Biochemist: The target is a DUF493 domain-containing protein from Flavobacteriales.

Target sequence: MEEFEGLKVQLEQTDFPQVYFFKFIVPNKNDNVARVSALYSSDTQVQMKPSSSGKFISMSAKQVMLSADEIISIYKKASAIEGIISL

Starting nanobody, numbered sequentially along the chain: QVQLQESGGGLVQPGGSLRLSCAASGFTSSDYYMGWFRQAPGKEREFVAASVWRIGITNYADSVKGRFTISTDNAKNTVYLQMNSLNSGDTAVYYCAAADVQEGSVVFEEEADYWGQGTQVTVSS

Backbone model:
Amino acid sequence: MEEFEGLKVQLEQTDFPQVYFFKFIVPNKNDNVARVSALYSSDTQVQMKPSSSGKFISMSAKQVMLSADEIISIYKKASAIEGIISL
Amino acid sequence: QVQLQESGGGLVQPGGSLRLSCAASGFTSSDYYMGWFRQAPGKEREFVAASVWRIGITNYADSVKGRFTISTDNAKNTVYLQMNSLNSGDTAVYYCAAADVQEGSVVFEEEADYWGQGTQVTVSS
């Protein structure tokens, strides 16, 4: 799959391990908060901010990542969530 | 100070195409989201498309998927919106928006930090 190839190339130009900043926006339904939180290790703190309408939730986290492939794996897993926006 | 300037709007026939441009200046960091919103008369401003400037990840509203394409030219600090197969529902003022990666987004208008003045797109029936 070529969707994340540009991201992979850019990440491979950086040093690891690194603290990576993830931001996802999900529809506020169907336990989407729990699904996104499960992408991270249990000690990662996730900040959440509902949209003004309450229909969406912005979820941000910083996590130590060991490789470009680990980062891409998180984006691939997140893409399975219906309505998710990856930033 | 970040400044955004849209161009490329105009009058177009149904089924036609337009390409919008947004020139950006004043970024002090490379960590900005950029995107497009639109506002039809009497409607709230709505999300159209967003690009993560450095990574090439793109996002689209369902109403424009397959018809609109967002792209960037990093050398010119410019984001584009290619609009194909236009219909009367696309008539609106189109706004370029930007937000700091850690504090905002360009998916919700209340999270966008910077706005252009807008460019009118009219699809005549």
């Amino acid at each position: 799959m070529e969707e994340f190839e540009g991201l992979k190339v850019q990440l491979e130009q950086t040093d690891f391990p690194q603290v990576y900043f993830f931001k996802f926006i999900v529809p506020n339904k169907n336990d989407n908060v729990a699904r996104v939180s499960a992408l991270y290790s249990s000690d990662t703190q996730v900040q959440m901010k509902p949209s003004s309408s309450g229909k969406f939730i912005s979820m941000s986290a910083k996590q130590v990542m060991l490789s470009a492939d680990e980062i891409i794996s998180i984006y691939k897993k997140a893409s399975a969530i219906e309505g998710i926006i990856s930033l | 100070q970040v400044q955004l300037q849209e161009s490329g709007g105009g009058l177009v026939q149904p089924g036609g195409s337009l390409r919008l441009s947004c020139a950006a200046s004043g970024f002090t960091s490379s960590d900005y989201y950029m995107g497009w919103f639109r506002q039809a008369p009497g409607k709230e401003r709505e999300f159209v498309a967003a690009s993560v400037w450095r990574i090439g990840i793109t996002n689209y509203a369902d109403s424009v998927k397959g018809r609109f394409t967002i792209s960037t030219d990093n050398a010119k600090n410019t984001v584009y919106l290619q609009m194909n197969s236009l219909n009367s529902g696309d008539t609106a003022v189109y706004y370029c928006a930007a937000a700091d990666v850690q504090e905002g987004s360009v998916v919700f208008e209340e999270e966008a930090d910077y706005w252009g003045q807008g460019t009118q797109v009219t699809v005549s029936s």

Structural biologist: All the structures and effects we discuss are computed predictions, judged at the interface, rather than measurements.

Biochemist: What does p.Val52Arg + p.Gln102Glu + p.Val107Ile do?

Structural biologist: The starting nanobody has no reliable placement, so the old contacts are unknown. This candidate is far more likely to bind, by the model, and becomes the incumbent. In CDR2, Arg52 hydrogen-bonds to target Tyr20 and Tyr75 and the backbone of Phe21 and Leu87. In CDR3, Glu102 lies against target Phe21 and salt-bridges Lys62, while Ile107 meets Ile25, Ile85 and Leu87. Polar anchors beside hydrophobic packing plausibly settle the pose.

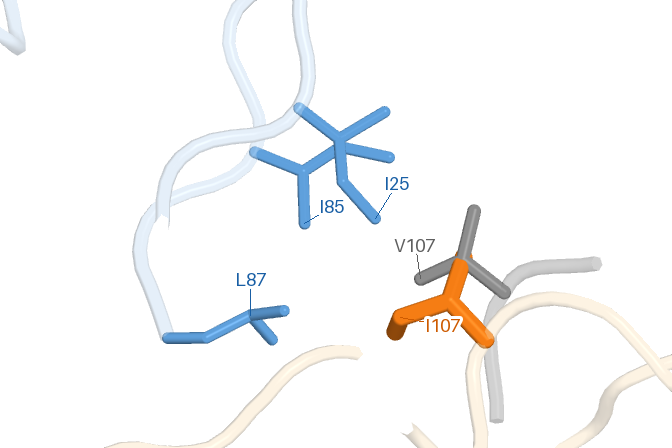
p.Val107Ile with target Ile25, Ile85 and Leu87, showing the old side chain gray, the new orange and the target blue. Throughout, dashed lines are the polar contacts of just the one model drawn; a bond that most other predictions lack is treated as absent in the text.

Biochemist: And p.Tyr33Ile + p.Ile57Met?

Structural biologist: Tyr33, in CDR1, rests on target Leu87; Ile57, in CDR2, on Leu7, Tyr75 and Leu87. The pair is predicted to be neutral, so the incumbent stays. Both replacements keep those contacts, probably because they remain hydrophobic. Met57 adds target Ser86, while Arg52 loses its bond to Tyr20.

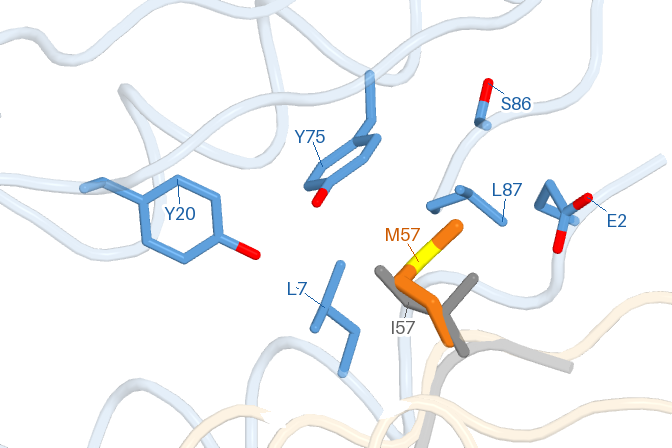
p.Ile57Met near target Leu7, Tyr75, Ser86 and Leu87.

Biochemist: What about p.Arg54Tyr + p.Gly104Ala + p.Glu110Arg?

Structural biologist: Arg54 grazes target Gln10, Gly104's backbone bonds to Lys23, and Glu110 hydrogen-bonds to Ser52. Predicted affinity is much lower. Tyr54 still only grazes, but Ala104 and Arg110 lose those bonds, and Ile107 leaves its hydrophobic patch. An added methyl or reversed charge may unsettle CDR3.

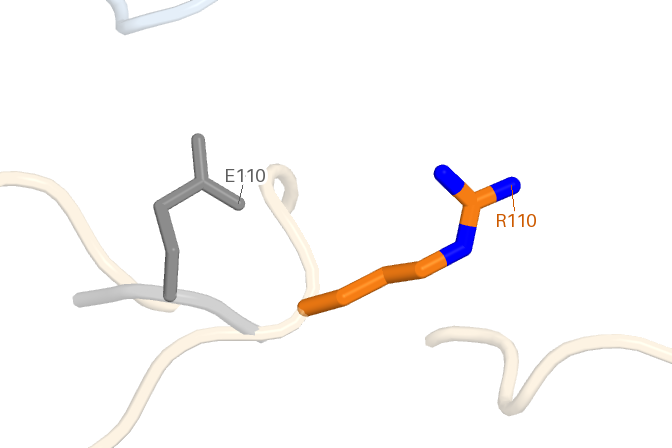
p.Glu110Arg, with the old binder overlaid on the new pose and no target residue close enough to draw.

Biochemist: How does p.Tyr33Asp + p.Val101Ala + p.Ser105Phe fare?

Structural biologist: Tyr33 contacts target Leu87, Val101 touches Phe21 and bonds to Lys23 through its backbone, and Ser105 skims Lys23 and Leu87. The modelled interaction gets much weaker. Asp33 salt-bridges target Lys23, Ala101 keeps valine's contacts, and Phe105 reaches Ile25, Lys49, Ser51 and Ser58. But Arg52's bonds to both target tyrosines disappear, so the gains may come at CDR2's expense.

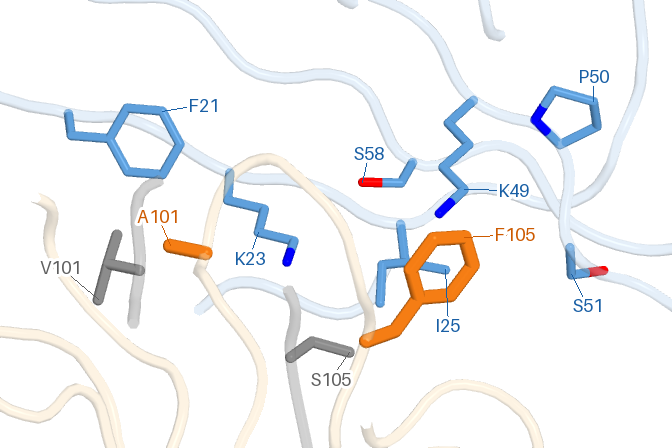
p.Ser105Phe and p.Val101Ala near target Phe21, Lys23, Ile25, Lys49, Ser51 and Ser58.

Biochemist: And p.Tyr33Gln + p.Phe108Tyr + p.Glu111Gly?

Structural biologist: Tyr33 sits on target Leu87, Phe108 on Ile25, Ser51 and Phe56, and Glu111 brushes Lys49. This is expected to hurt. Gln33 hardly reaches Leu87, Tyr108 loses Ser51, Gly111 has no lasting contact, and Arg52 releases both target tyrosines. Looser packing may be responsible.

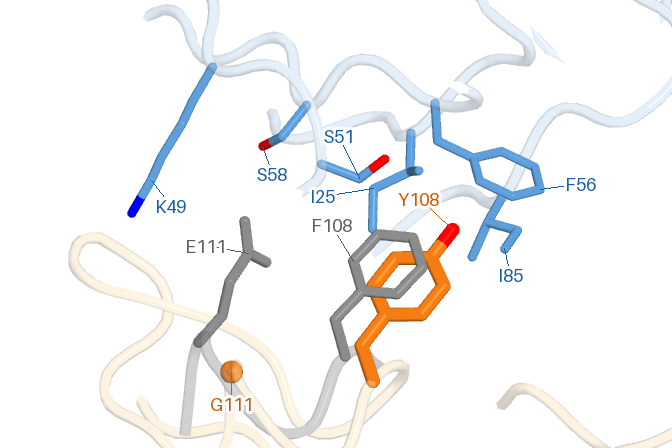
p.Phe108Tyr and p.Glu111Gly near target Ile25, Lys49, Ser51 and Phe56.

Biochemist: What happens with p.Tyr33Lys + p.Ile55Thr + p.Asn59Arg?

Structural biologist: Tyr33 meets target Leu87, Ile55 meets Leu7 and Tyr20, and Asn59 bonds to Ser86's backbone. The candidate is far less likely to bind, by the model, and has no reliable placement. Lys33 may be repelled by target Lys23, threonine offers less hydrophobic surface, and arginine may overshoot asparagine's bond.

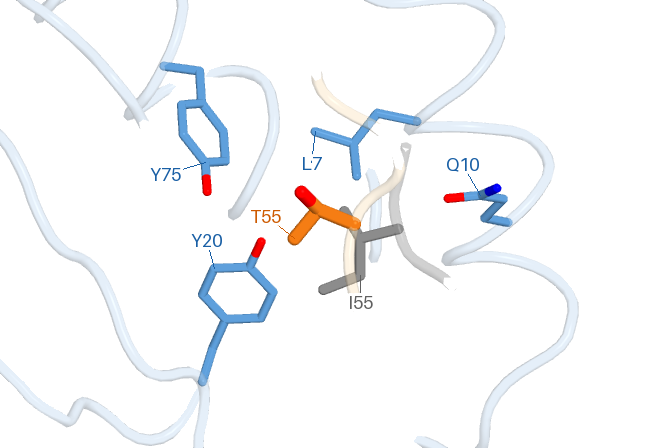
p.Ile55Thr near target Leu7, Gln10, Tyr20 and Tyr75.

Biochemist: And p.Tyr33Phe + p.Asn59Asp?

Structural biologist: These replace the same contacts with target Leu87 and Ser86. Predicted affinity is lower. Phe33 keeps Leu87 and adds Lys23, while Asp59 touches Ile85 but loses the backbone bond, perhaps because aspartate lacks asparagine's hydrogen-bond donor.

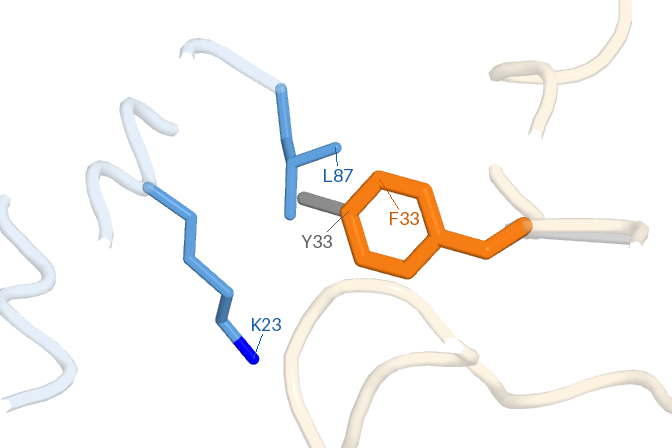
p.Tyr33Phe beside target Lys23 and Leu87.

Biochemist: What of p.Tyr33Trp + p.Ile57Trp + p.Phe108Gly?

Structural biologist: Tyr33 and Ile57 share target Leu87, with Ile57 also on Leu7 and Tyr75; Phe108 covers Ile25, Ser51 and Phe56. The set is predicted to be strongly deleterious. The tryptophans keep their contacts, Trp57 adding target Phe4 and a bond to Ser86's backbone. However, Gly108 touches nothing consistently, the pose moves, and Glu102's salt bridge breaks. Extra bulk apparently cannot replace the missing ring.

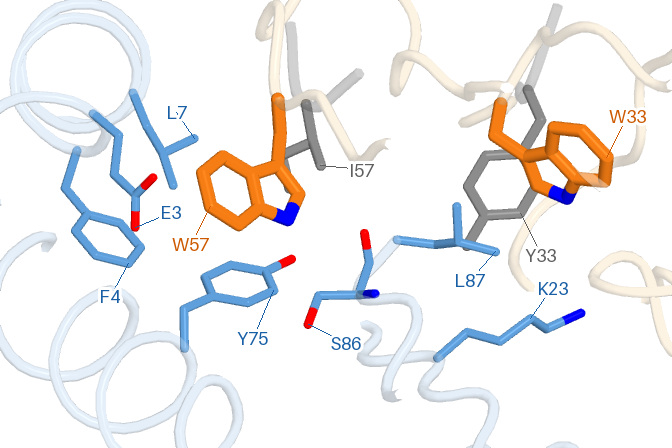
p.Ile57Trp and p.Tyr33Trp near target Phe4, Leu7, Tyr75, Ser86 and Leu87.

Biochemist: And p.Arg52His + p.Glu110Met?

Structural biologist: Arg52 bonds to target Tyr20, Tyr75, Phe21 and Leu87, and Glu110 to Ser52. The modelled interaction gets far weaker, with no dependable pose. Histidine probably cannot span arginine's partners, and methionine lacks glutamate's hydrogen-bonding oxygens.

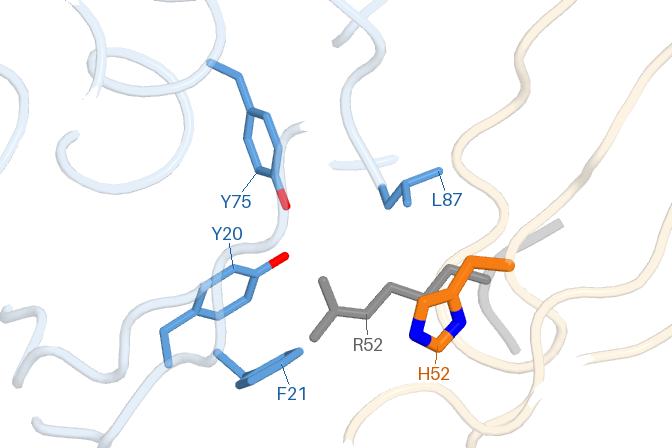
p.Arg52His near target Tyr20, Phe21, Tyr75 and Leu87.

Biochemist: How about p.Arg52Ile + p.Val101Phe + p.Phe108Gln?

Structural biologist: Arg52 holds that network, Val101 contacts target Phe21 and Lys23, and Phe108 covers Ile25, Ser51 and Phe56. This is expected to hurt badly, and the placement becomes uncertain. Isoleucine's side chain cannot hydrogen-bond, Phe101 may crowd its site, and glutamine probably suits a hydrophobic patch poorly.

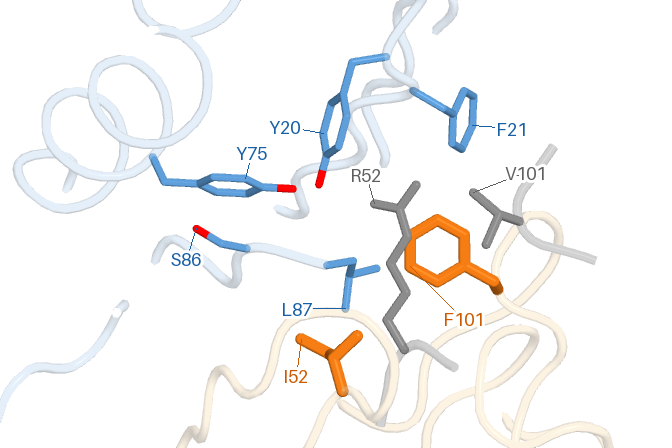
p.Arg52Ile and p.Val101Phe near target Tyr20, Phe21, Tyr75 and Leu87.

Biochemist: And p.Ser105Tyr + p.Glu109Pro?

Structural biologist: Ser105 only skims target Lys23 and Leu87; Glu109 has no lasting contact. Predicted affinity is higher, making this the incumbent. Tyr105 lies across target Lys23, Ile25, Ser58 and Leu87, and Glu111 now salt-bridges Lys49, though Phe108 loses Ile25. The ring plausibly fills unused space, while Pro109, still without contacts, may stiffen the loop. Phe105 appeared in a set predicted to hurt, so the ring alone may not suffice.

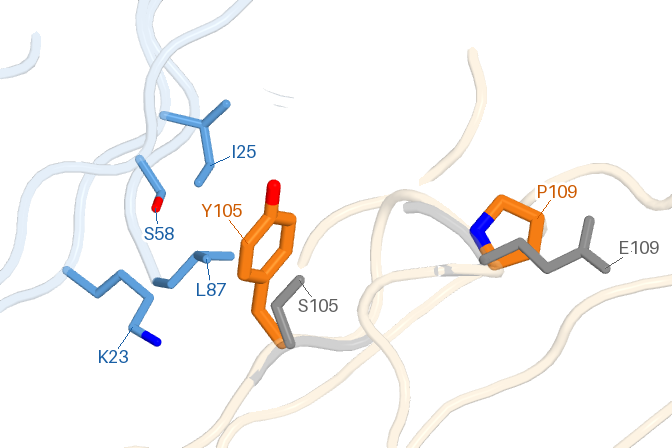
p.Ser105Tyr and p.Glu109Pro with target Lys23, Ile25, Ser58 and Leu87.

Biochemist: What does p.Arg52Val + p.Asn59Val + p.Gly104Glu do?

Structural biologist: Arg52 has its network and now leans on target Tyr20; Asn59 bonds to Ser86, and Gly104 to Lys23. This candidate is much less likely to bind, by the model, and lacks a trustworthy pose. Valines cannot supply the side-chain bonds, and glutamate may not fit glycine's place.

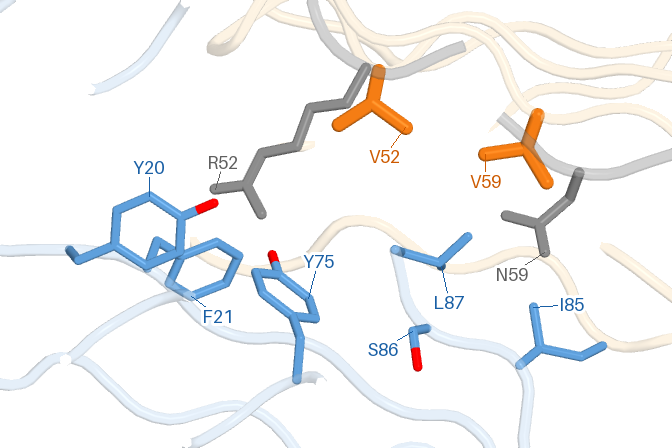
p.Arg52Val and p.Asn59Val near target Tyr20, Phe21, Tyr75, Ser86 and Leu87.

Biochemist: And p.Tyr33Phe + p.Arg54Leu?

Structural biologist: Tyr33 rests on target Leu87, and Arg54 grazes Gln10. Predicted affinity is essentially unchanged, so the incumbent stays. Phe33 again adds target Lys23, while Leu54 remains peripheral. Tyr33's hydroxyl seems dispensable, which points to Asp59 as the earlier liability.

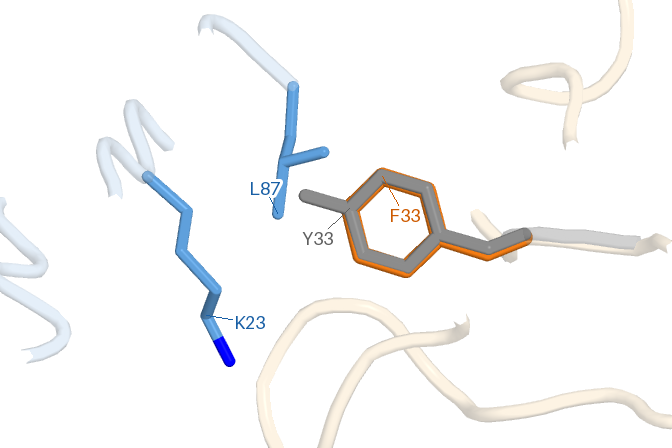
p.Tyr33Phe with target Lys23 and Leu87.

Biochemist: What about p.Val101Pro + p.Glu102Arg + p.Ile107Val?

Structural biologist: Val101 contacts target Phe21 and Lys23, Glu102 contacts Phe21 and salt-bridges Lys62, and Ile107 touches Ile85 and Leu87. The modelled interaction gets weaker. Pro101 keeps its contacts, but Arg102 loses Lys62, Val107 loses Leu87, and Gly104's bond goes. Charge reversal and a shorter side chain probably both contribute.

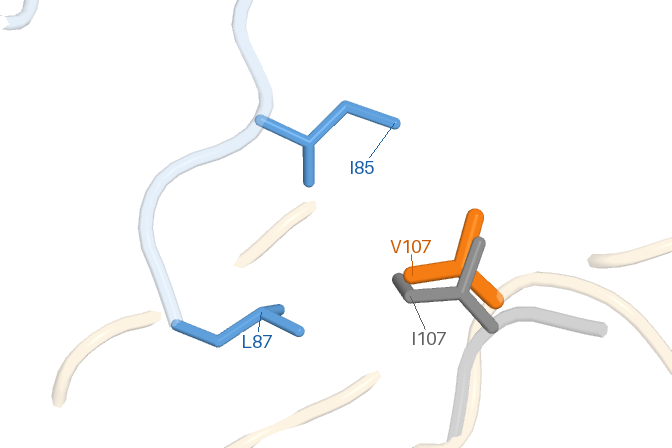
p.Ile107Val beside target Ile85 and Leu87.

Biochemist: And p.Arg52Tyr + p.Ile57Val + p.Glu102Tyr?

Structural biologist: Arg52 holds its network, Ile57 meets target Leu7, Tyr75 and Leu87, and Glu102 pairs with Lys62. The combination is predicted to be highly deleterious. Tyr52 touches only Leu87, Tyr102 only Phe21, and Val57 nothing steadily. Rings apparently cannot stand in for these charged anchors.

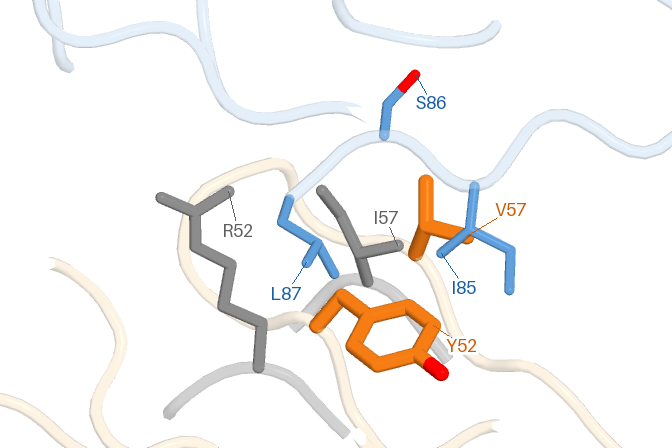
p.Arg52Tyr and p.Ile57Val near target Ile85, Ser86 and Leu87, with the old binder overlaid on the new pose.

Biochemist: How does p.Ile57Leu + p.Tyr105Trp + p.Glu111Asp fare?

Structural biologist: Ile57 has those same partners, Tyr105 spans target Lys23, Ile25, Ser58 and Leu87, and Glu111 pairs with Lys49. Predicted affinity is far lower. Leu57 and Trp105 keep their contacts, but Asp111 seems too short for the salt bridge, and Arg52 leaves both target tyrosines. The contacts only partly explain so large a drop.

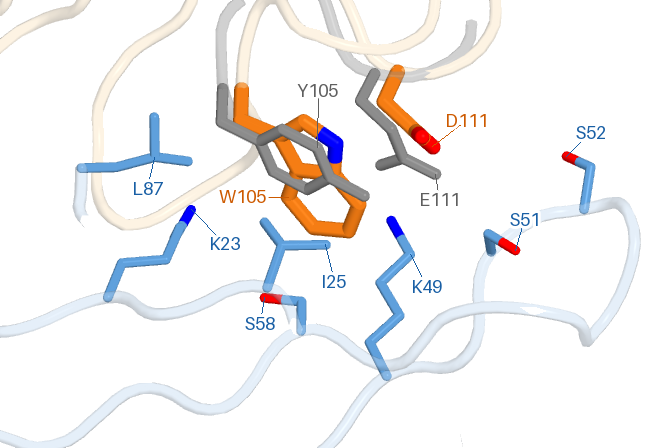
p.Tyr105Trp and p.Glu111Asp near target Lys23, Ile25, Lys49, Ser58 and Leu87.

Biochemist: And p.Trp53Val + p.Val101Leu + p.Asp113Gln?

Structural biologist: Trp53 and Asp113 have no lasting target contacts; Val101 meets Phe21 and Lys23. This is expected to help, and becomes the incumbent. Leu101 keeps the same partners, Val53 and Gln113 gain none, and Arg52 loses its bond to target Tyr75. The contacts don't explain the gain.

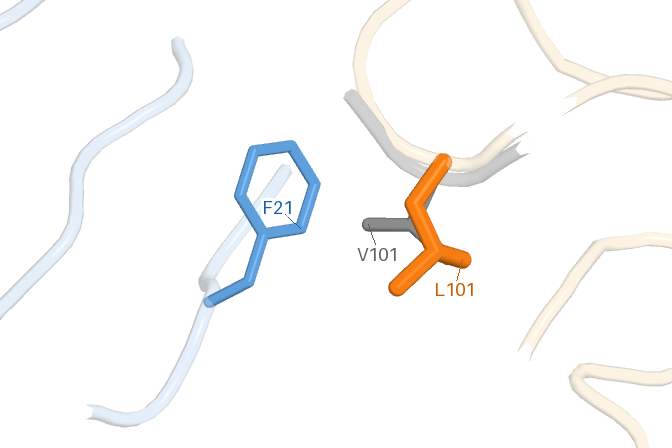
p.Val101Leu beside target Phe21.

Biochemist: What happens with p.Ile57Thr + p.Phe108Pro + p.Glu110Pro?

Structural biologist: Ile57 lies on target Leu7, Tyr75 and Leu87, Phe108 on Ile25, Ser51 and Phe56, and Glu110 on Ser52. The modelled interaction gets much weaker, with no credible placement. Hydrophobic surface shrinks, and prolines flanking Pro109 may distort CDR3.

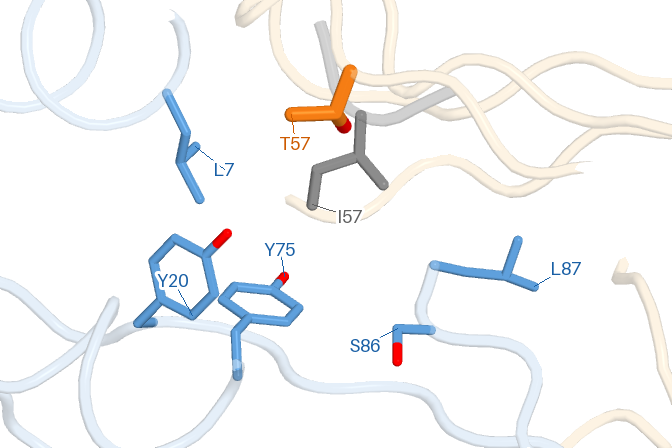
p.Ile57Thr near target Leu7, Tyr20, Tyr75 and Leu87.

Biochemist: Which design comes out best?

Structural biologist: The incumbent, carrying p.Val52Arg + p.Trp53Val + p.Val101Leu + p.Gln102Glu + p.Ser105Tyr + p.Val107Ile + p.Glu109Pro + p.Asp113Gln. Its interface is confidently modelled, and its predicted affinity is far higher than the start's.

Final sequence: QVQLQESGGGLVQPGGSLRLSCAASGFTSSDYYMGWFRQAPGKEREFVAASRVRIGITNYADSVKGRFTISTDNAKNTVYLQMNSLNSGDTAVYYCAAADLEEGYVIFPEEAQYWGQGTQVTVSS

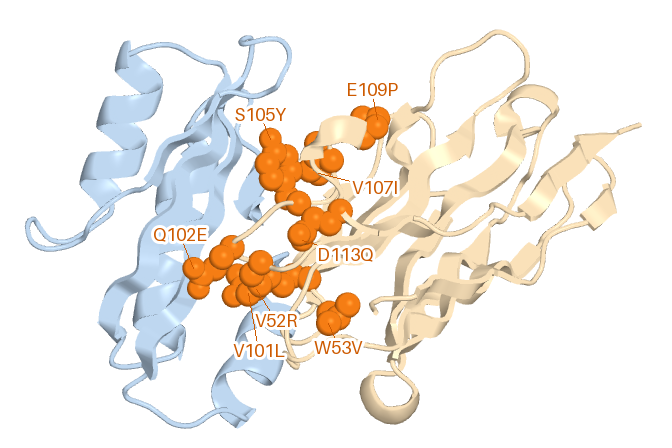
The final complex, with the target pale blue, the binder pale orange and changed side chains as orange spheres.

Biochemist: So what does this target want?

Structural biologist: The predictions favor hydrophobic coverage held by specific polar anchors. Binder Arg52 reaches the backbone of target Phe21 and Leu87, Asn59 that of Ser86, and Gly104 bonds to Lys23. Glutamates at binder positions 102 and 111 pair with target Lys62 and Lys49.

For packing, they favor binder Ile55 and Ile57 against the helix bearing target Leu7, and Leu101 on Phe21. Binder Tyr105, Ile107 and Phe108 cover the strands around target Ile25, Phe56, Ile85 and Leu87. Binder position 33 tolerates several hydrophobic residues, and 54 seems permissive.

They disfavor replacing the binder's Arg52, Asn59, Gly104 or Phe108, reversing or shortening its glutamates, and putting polar residues on the hydrophobic patches. Because changes always come in groups, each individual preference remains an inference.